The target was a Fur family nickel uptake regulator from Actinomycetes, possibly a single domain of it.

Target sequence: MAESSLAEMLRSRGLRLTAQRQLILEAVHELGHATPEQVLNAVREVAAGVNITTIYRTLELFEELGLVTHTHLSHGSPTFHSVGEDQHVHLVCRSCKSVSEMDPVLAEPLITALAEQRGFQVDIGHMALFGTCERCGGKQ

Starting minibinder: SGFKNAVMAKIRTMSPEEGVRYLEKLLFQGLLTPEEKEIIYDLLETYQKYKDGDYEAFYELMQ

The two are predicted to dock like this:
Amino acid sequence: MAESSLAEMLRSRGLRLTAQRQLILEAVHELGHATPEQVLNAVREVAAGVNITTIYRTLELFEELGLVTHTHLSHGSPTFHSVGEDQHVHLVCRSCKSVSEMDPVLAEPLITALAEQRGFQVDIGHMALFGTCERCGGKQ
Amino acid sequence: SGFKNAVMAKIRTMSPEEGVRYLEKLLFQGLLTPEEKEIIYDLLETYQKYKDGDYEAFYELMQ
């Protein structure tokens, strides 16, 4: 059913659903938050010859279509995610590069303090915290 | 051509990792013409070849 909806959206704009386009969208969805390089690596596990420019072109197409969007996590590459996901604070492990989510309620004291003390309005849907996950940190 | 020359001059002052991030920033700001995007795609491909161990195009680029 999801493949039919994507195919219809592409067709309405004079485009075709290709295997590479489907693989790229699936990679973004499965990874949750993905840089172009992470998408390339995931797609290459299935389609070894895919070119990085195909990844960039397709991510731009999907953003134009409203299927994905990106944020900049610090000074790194743009990170893409599917549009319409619940907005959560993301936890990024520096060691294994895994991304998980935390309940945004836990960030509320920080968000409030920044607004009151600095006049800074945090975009909680694009907030990320970098650290070391339980698996990479060993004994907790 | 003026766009390409300006981008090339900028990335030549950067490490490979910084150059990729700069090119990605330009690409996803939504301000480029289709012709300008093609230039950025070609540059990003050259960086990826370098990461993959094919260095010749990258060394020619950085001359």
């Amino acid at each position: 059913m999801a493949e039919s909806s994507l195919a219809e959206m592409l067709r309405s704009r004079g485009l075709r659903l290709t295997a590479q386009r489907q693989l790229i969208l699936e990679a973004v969805h499965e990874l949750g938050h993905a840089t172009p390089e992470q998408v390339l690596n995931a797609v290459r596990e299935v389609a070894a010859g895919v070119n990085i420019t195909t990844i960039y072109r397709t991510l731009e197409l999907f953003e134009e279509l409203g299927l994905v969007t990106h944020t900049h996590l610090s000074h790194g590459s743009p990170t893409f995610h599917s549009v319409g996901e619940d907005q959560h604070v993301h936890l990024v492990c520096r060691s294994c590069k895994s991304v998980s989510e935390m309940d945004p309620v836990l960030a509320e004291p920080l968000i409030t303090a920044l607004a009151e003390q600095r006049g800074f309005q945090v975009d909680i849907g694009h907030m990320a915290l970098f650290g070391t996950c339980e698996r990479c940190g060993g004994k907790q | 051509s003026g766009f390409k020359n300006a981008v090339m001059a900028k990335i030549r002052t950067m490490s490979p990792e910084e150059g990729v991030r700069y090119l990605e920033k330009l690409l996803f700001q939504g301000l480029l013409t289709p012709e300008e995007k093609e230039i950025i795609y070609d540059l990003l491909e050259t960086y990826q070849k370098y990461k993959d161990g094919d260095y010749e195009a990258f060394y020619e680029l950085m001359q």

All structures and binding changes were computed rather than measured, reflecting how a prediction model rated each variant's interface.

## Variant 1

The binder substitutions L44P/E45M were expected to hurt binding severely, and no reliable complex was predicted. In the starting design, the first reference, L44 packed against target Y56, while E45 hydrogen-bonded to target N51 and touched T53. Proline may have distorted the binder's third helix, and methionine lacks glutamate's polar tip.

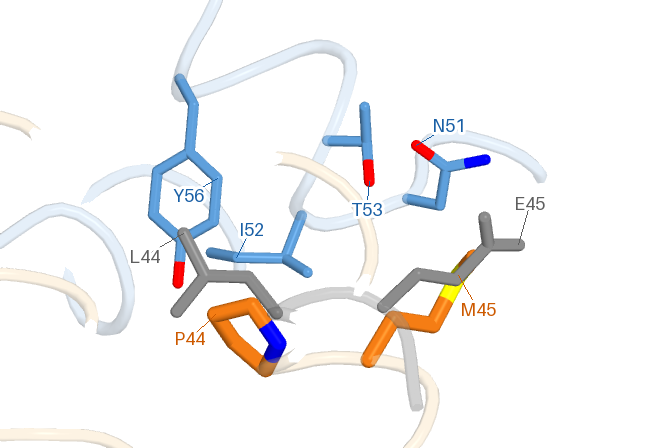
L44P/E45M near target N51, I52, T53 and Y56, with old side chains gray, new ones orange and target residues blue. The close-ups each come from a single predicted structure, whose polar contacts are dashed; the description keeps to bonds found in a majority of the models.

## Variant 2

R21M, in the binder's second helix, was expected to help. Arginine had hydrogen-bonded to the backbone of target H75 and rested against G76. Methionine kept only the G76 contact, suggesting that this target loop did not need a long, charged partner. The variant became the reference.

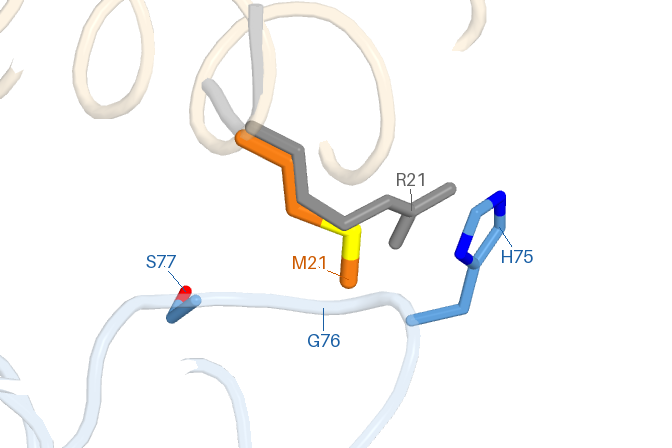
R21M beside target H75, G76 and S77.

## Variant 3

V7A/M21S was also expected to help and was carried forward. Binder position 7, in the first helix, had no consistent target contact before or after. Serine retained the contact with target G76 and added a hydrogen bond to the S77 backbone, although binder F28 lost target P78. A small side chain may have fitted the loop more easily, but neither substitution was tested alone.

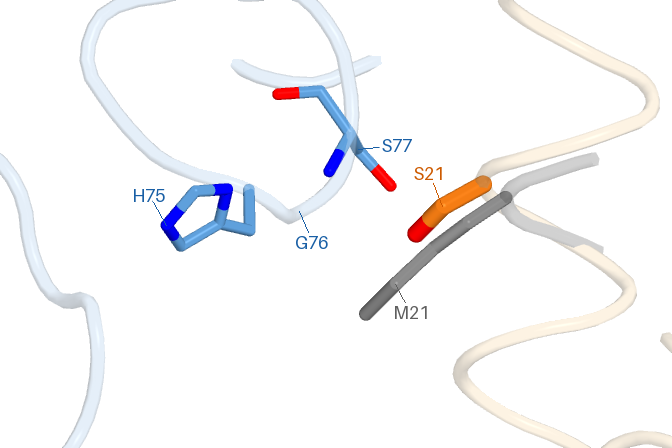
M21S beside target H75, G76 and S77.

## Variant 4

With S21N/E24F, binding was expected to suffer badly. The binder could not be placed with confidence. In the reference, its E24 hydrogen-bonded to target Y56 and S77 and lay against Y56 and P78. Phenylalanine cannot form those bonds, and asparagine may also have disturbed the neighboring contact with target G76.

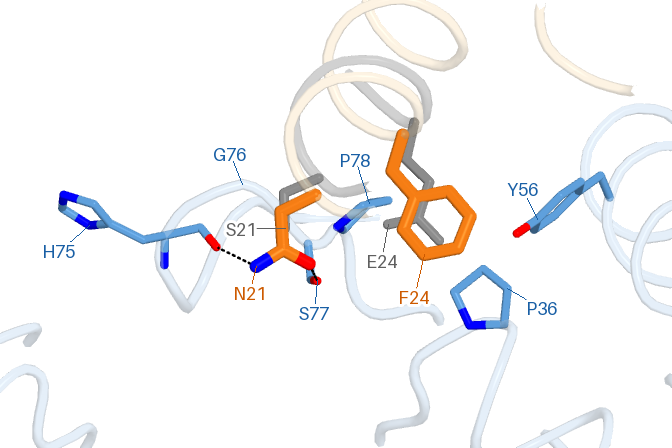
S21N/E24F with target Y56, G76, S77 and P78.

## Variant 5

E24W/L27F was expected to hurt considerably. Tryptophan lay across target P36, Y56, S77 and P78 without glutamate's hydrogen bonds, while binder position 27 traded target Y56 for E60. Binder F28 lost target Y56 and L59 but regained P78, and S21 lost its backbone bond. The larger rings apparently rearranged the packing around Y56.

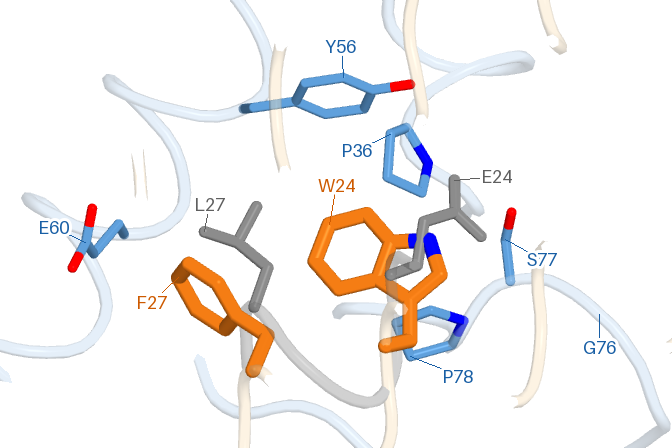
E24W/L27F with target P36, Y56, E60, S77 and P78.

## Variant 6

S21E/Q48D was expected to hurt. Glutamate still touched target G76 but lacked serine's bond to the S77 backbone. In the third helix, aspartate kept target I52 and formed a salt bridge with R44, but gave up glutamine's contact with L40. A short, charged side chain may have suited that hydrophobic pair poorly, though either substitution could have been responsible.

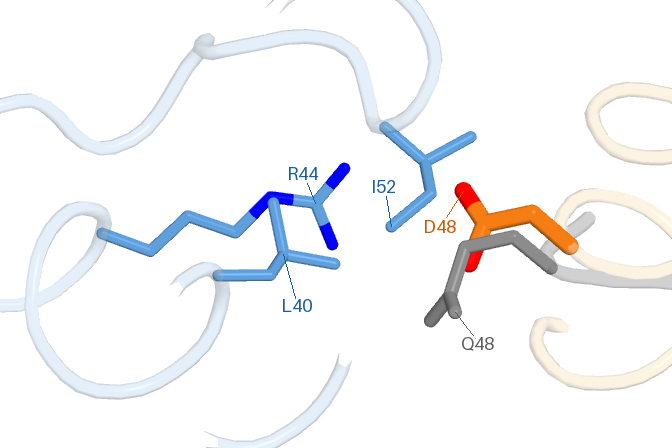
Q48D with target L40, R44 and I52.

## Variant 7

A large loss was expected from E24K/E45K, for which no dependable binding arrangement emerged. The binder's glutamates had hydrogen-bonded to target Y56 and S77 from position 24, and to N51 from position 45. Lysine reverses the charge and cannot accept hydrogen bonds, which plausibly disrupted both sites.

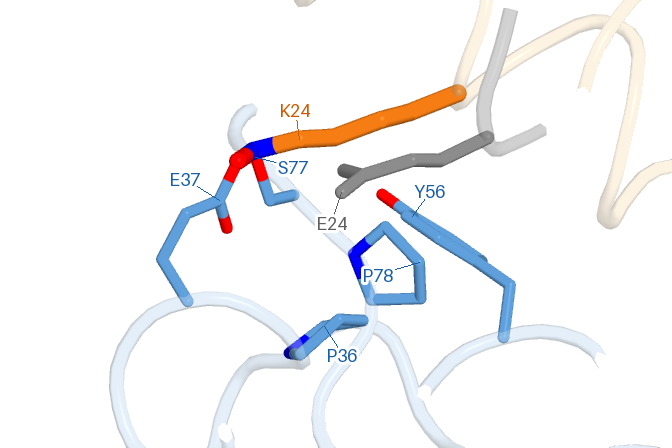
E24K with target P36, E37, Y56, S77 and P78.

## Variant 8

G2E/S21A/K51R was expected to help and became the new reference. Binder position 2 remained without a stable target contact. Alanine still rested on target G76, so serine's hydrogen bond appeared dispensable. Arginine preserved lysine's salt bridge to target E37 and added packing against it, perhaps through its broad, flat end. The gain could not be assigned to one substitution.

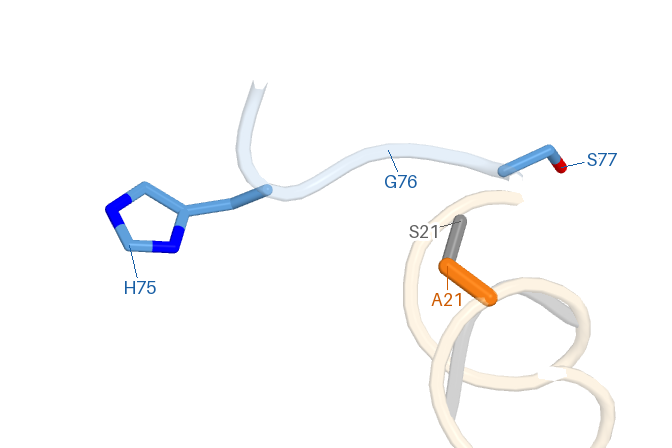
S21A beside target H75, G76 and S77.

## Variant 9

A21S/E24V/E38R was expected to hurt greatly and yielded no trustworthy complex. Serine had been accommodated at binder position 21 earlier, making the other changes likelier causes. Valine could not hydrogen-bond to target Y56 or S77, and arginine put a positive charge where binder E38 had paired with target R57.

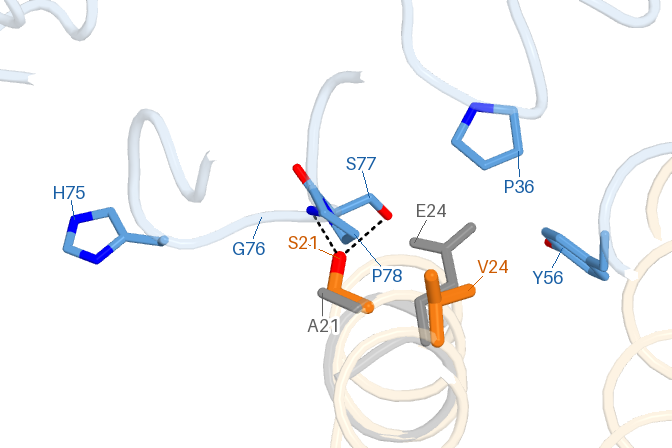
A21S/E24V with target Y56, G76, S77 and P78.

## Variant 10

For A21E/L27I/Q48E, the expected harm was substantial. Binder E21 kept target G76, but I27 lost Y56 and only grazed E60. Binder E48 left target L40 while gaining a salt bridge to R44, contact with N51 and a bond to the I52 backbone. Nearby, binder E45 lost its bond to N51. The new polar contacts apparently did not offset these losses.

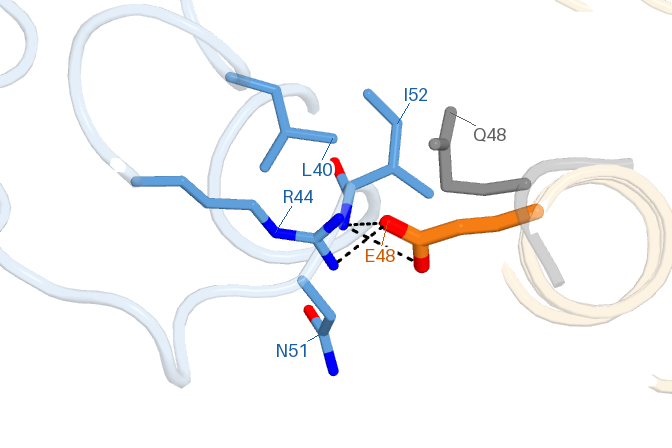
Q48E with target L40, R44, N51 and I52.

## Variant 11

E24K/K37D/L44I was expected to hurt sharply, and the binder's placement was uncertain. Besides removing the hydrogen-bonding glutamate, it replaced the lysine paired with target E60 by an aspartate, which would probably repel it. Isoleucine, branched near the backbone, may also have met target Y56 less comfortably than leucine.

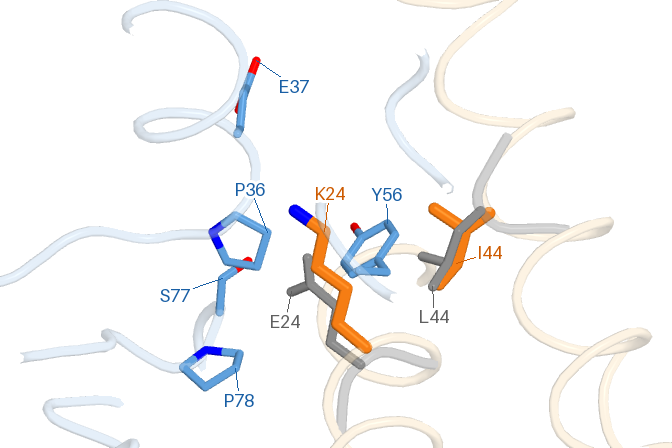
E24K/L44I laid onto the earlier design's pose, with target P36, Y56, S77 and P78.

## Variant 12

Binding was expected to be hurt markedly by V20P/E24S. Binder position 20 stayed peripheral, brushing target E37 and S77 instead of Y56 and S77. Serine kept the packing against target Y56 and P78 but made neither of glutamate's hydrogen bonds, probably being too short. Proline may also have strained the second helix.

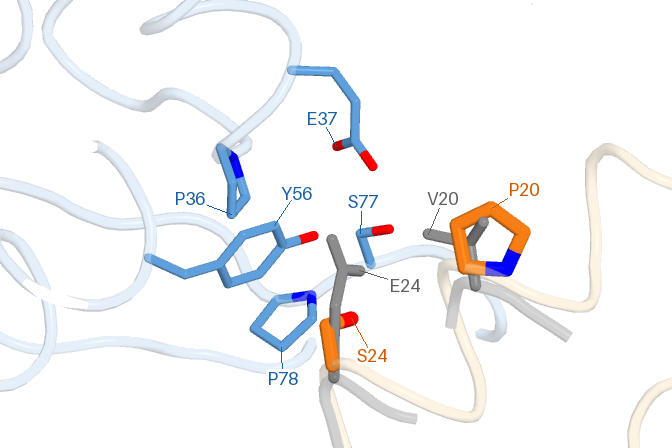
V20P/E24S with target E37, Y56, S77 and P78.

## Variant 13

V20T/Y41F/E45R was expected to do major harm. Threonine, like valine, lay at the fringe of target Y56 and S77. Phenylalanine kept target Y56 and R57 and reached T53, but lacked the hydroxyl that had bonded to E60. Arginine lost the bond to target N51 and only skimmed I52 and T53. The missing hydrogen bonds offered a plausible explanation.

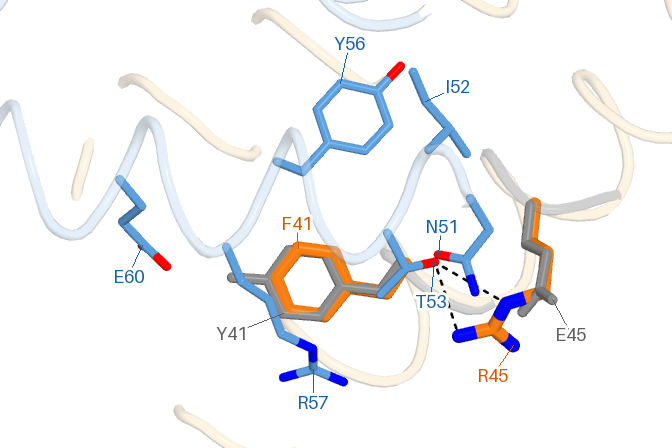
Y41F/E45R with target N51, T53, Y56, R57 and E60.

## Variant 14

On its own, Y41K was expected to hurt. Lysine still lay against target Y56 and R57 and replaced the hydrogen bond to E60 with a salt bridge, but brought its positive charge close to R57. Binder K37 also stopped packing against E60. Despite new contacts elsewhere, with target P36, I52 and H72, neutral tyrosine seemed better suited to this site of mixed charge.

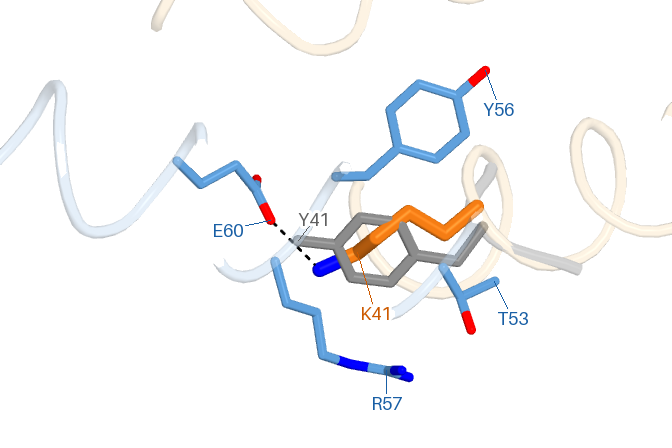
Y41K with target T53, Y56, R57 and E60.

## Variant 15

A21S/E24Y/E38Y was expected to hurt heavily, leaving no credible predicted complex. The binder lost both the carboxylate that bonded to target Y56 and S77 and the one paired with R57. Tyrosine can hydrogen-bond, but its bulk and lack of charge probably made it a poor replacement.

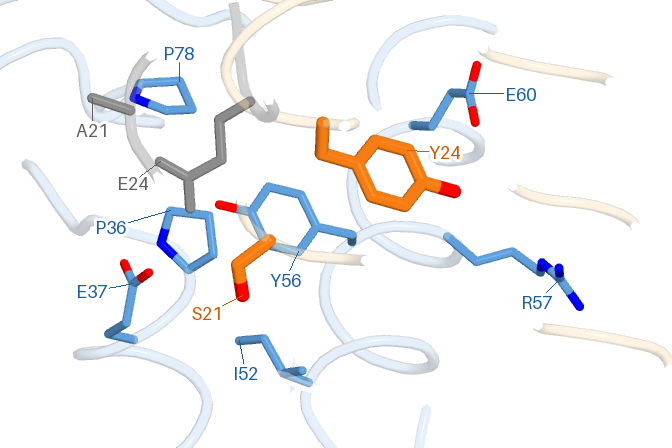
A21S/E24Y with target P36, Y56, R57 and P78.

## Variant 16

A steep decline was expected with F28Y/E38D/Q48N. Binder F28 had nestled among target Y56, L59, E60 and F80, whereas tyrosine kept only F80 and shifted toward H70 and P78. Its hydroxyl may have been unwelcome in that largely hydrophobic patch. Aspartate preserved the salt bridge to target R57, but the shorter asparagine lost L40. Binder A21 and E45 also lost their target contacts.

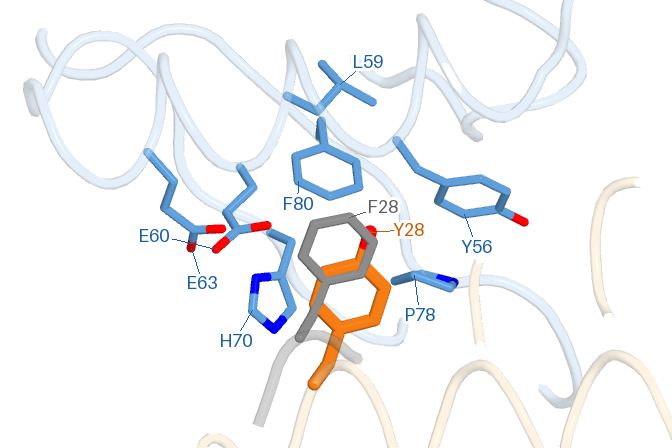
F28Y with target Y56, L59, E60, H70, P78 and F80.

## Variant 17

E24R/L44I was expected to hurt severely, with no confidently modelled interface. Both binder positions had touched target Y56. Arginine could not take over glutamate's role as a hydrogen-bond acceptor, and isoleucine may have altered the fit against the ring.

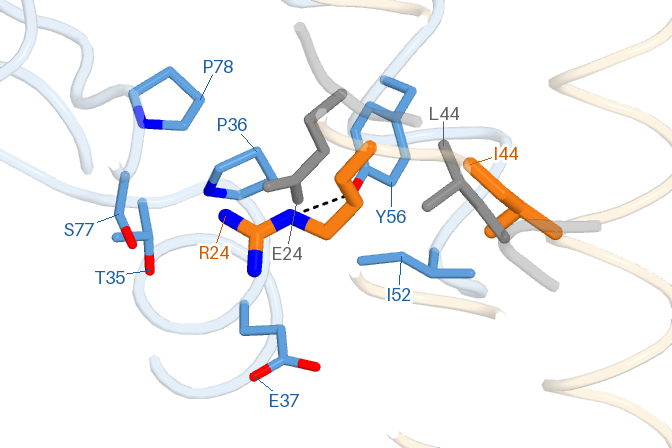
E24R/L44I with target P36, Y56, S77 and P78.

## Variant 18

The single substitution L27M was expected to hurt greatly. Methionine touched target Y56 as leucine had, and the neighboring binder F28 lost target L59. Leucine's branched shape may have supported that ring's position, but the contacts did not fully explain so large an effect.

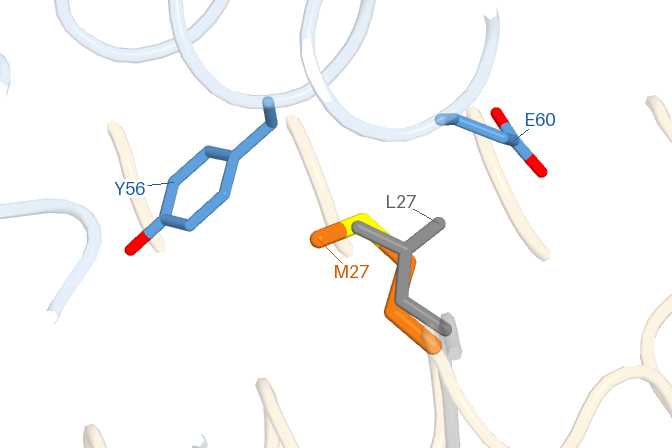
L27M with target Y56 and E60.

## Overall design and target preferences

The best design was variant 8, which differed from the start by G2E/V7A/R21A/K51R. Its interface was modelled with confidence, and it was predicted to bind far better than the starting design.

Final sequence: SEFKNAAMAKIRTMSPEEGVAYLEKLLFQGLLTPEEKEIIYDLLETYQKYRDGDYEAFYELMQ

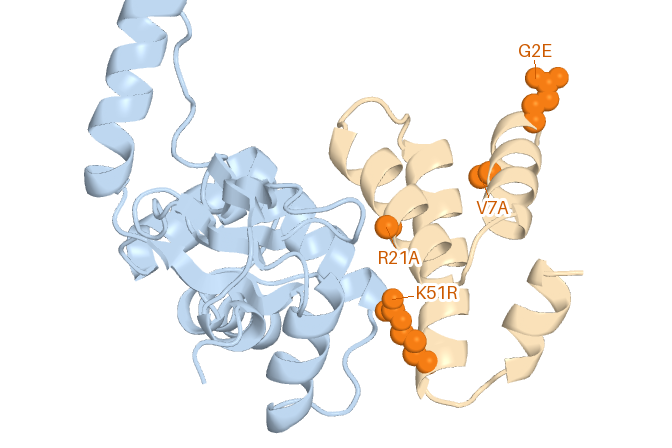
The final complex, with the target pale blue, the binder pale orange and side chains that differ from the start as orange spheres.

The predictions favored surrounding target Y56 with binder E24, L27, F28, Y41 and L44. Leucine at 27 and tyrosine at 41 had the most direct support, since replacing either alone was expected to hurt. Phenylalanine suited position 28, against target L59 and F80. Glutamate at 24 supplied hydrogen bonds to target Y56 and S77, and every variant lacking it fared far worse, although each carried other substitutions.

Around this core, the favored design paired opposite charges: binder K37 with target E60, E38 with R57, R51 with E37 and D52 with R44. It also kept binder E45 bonded to target N51, and neutral Q48 against target L40 and I52. At binder position 21, the gains came with uncharged and progressively smaller side chains facing target G76.

The predictions argued against helical prolines, bulkier residues at binder positions 24, 27 and 28, acidic residues at 21 and 48, charge reversals, and positive charge near target R57. Most of these were tested only in combination. Added contacts or salt bridges were no guarantee of predicted improvement when existing packing or hydrogen bonds were lost.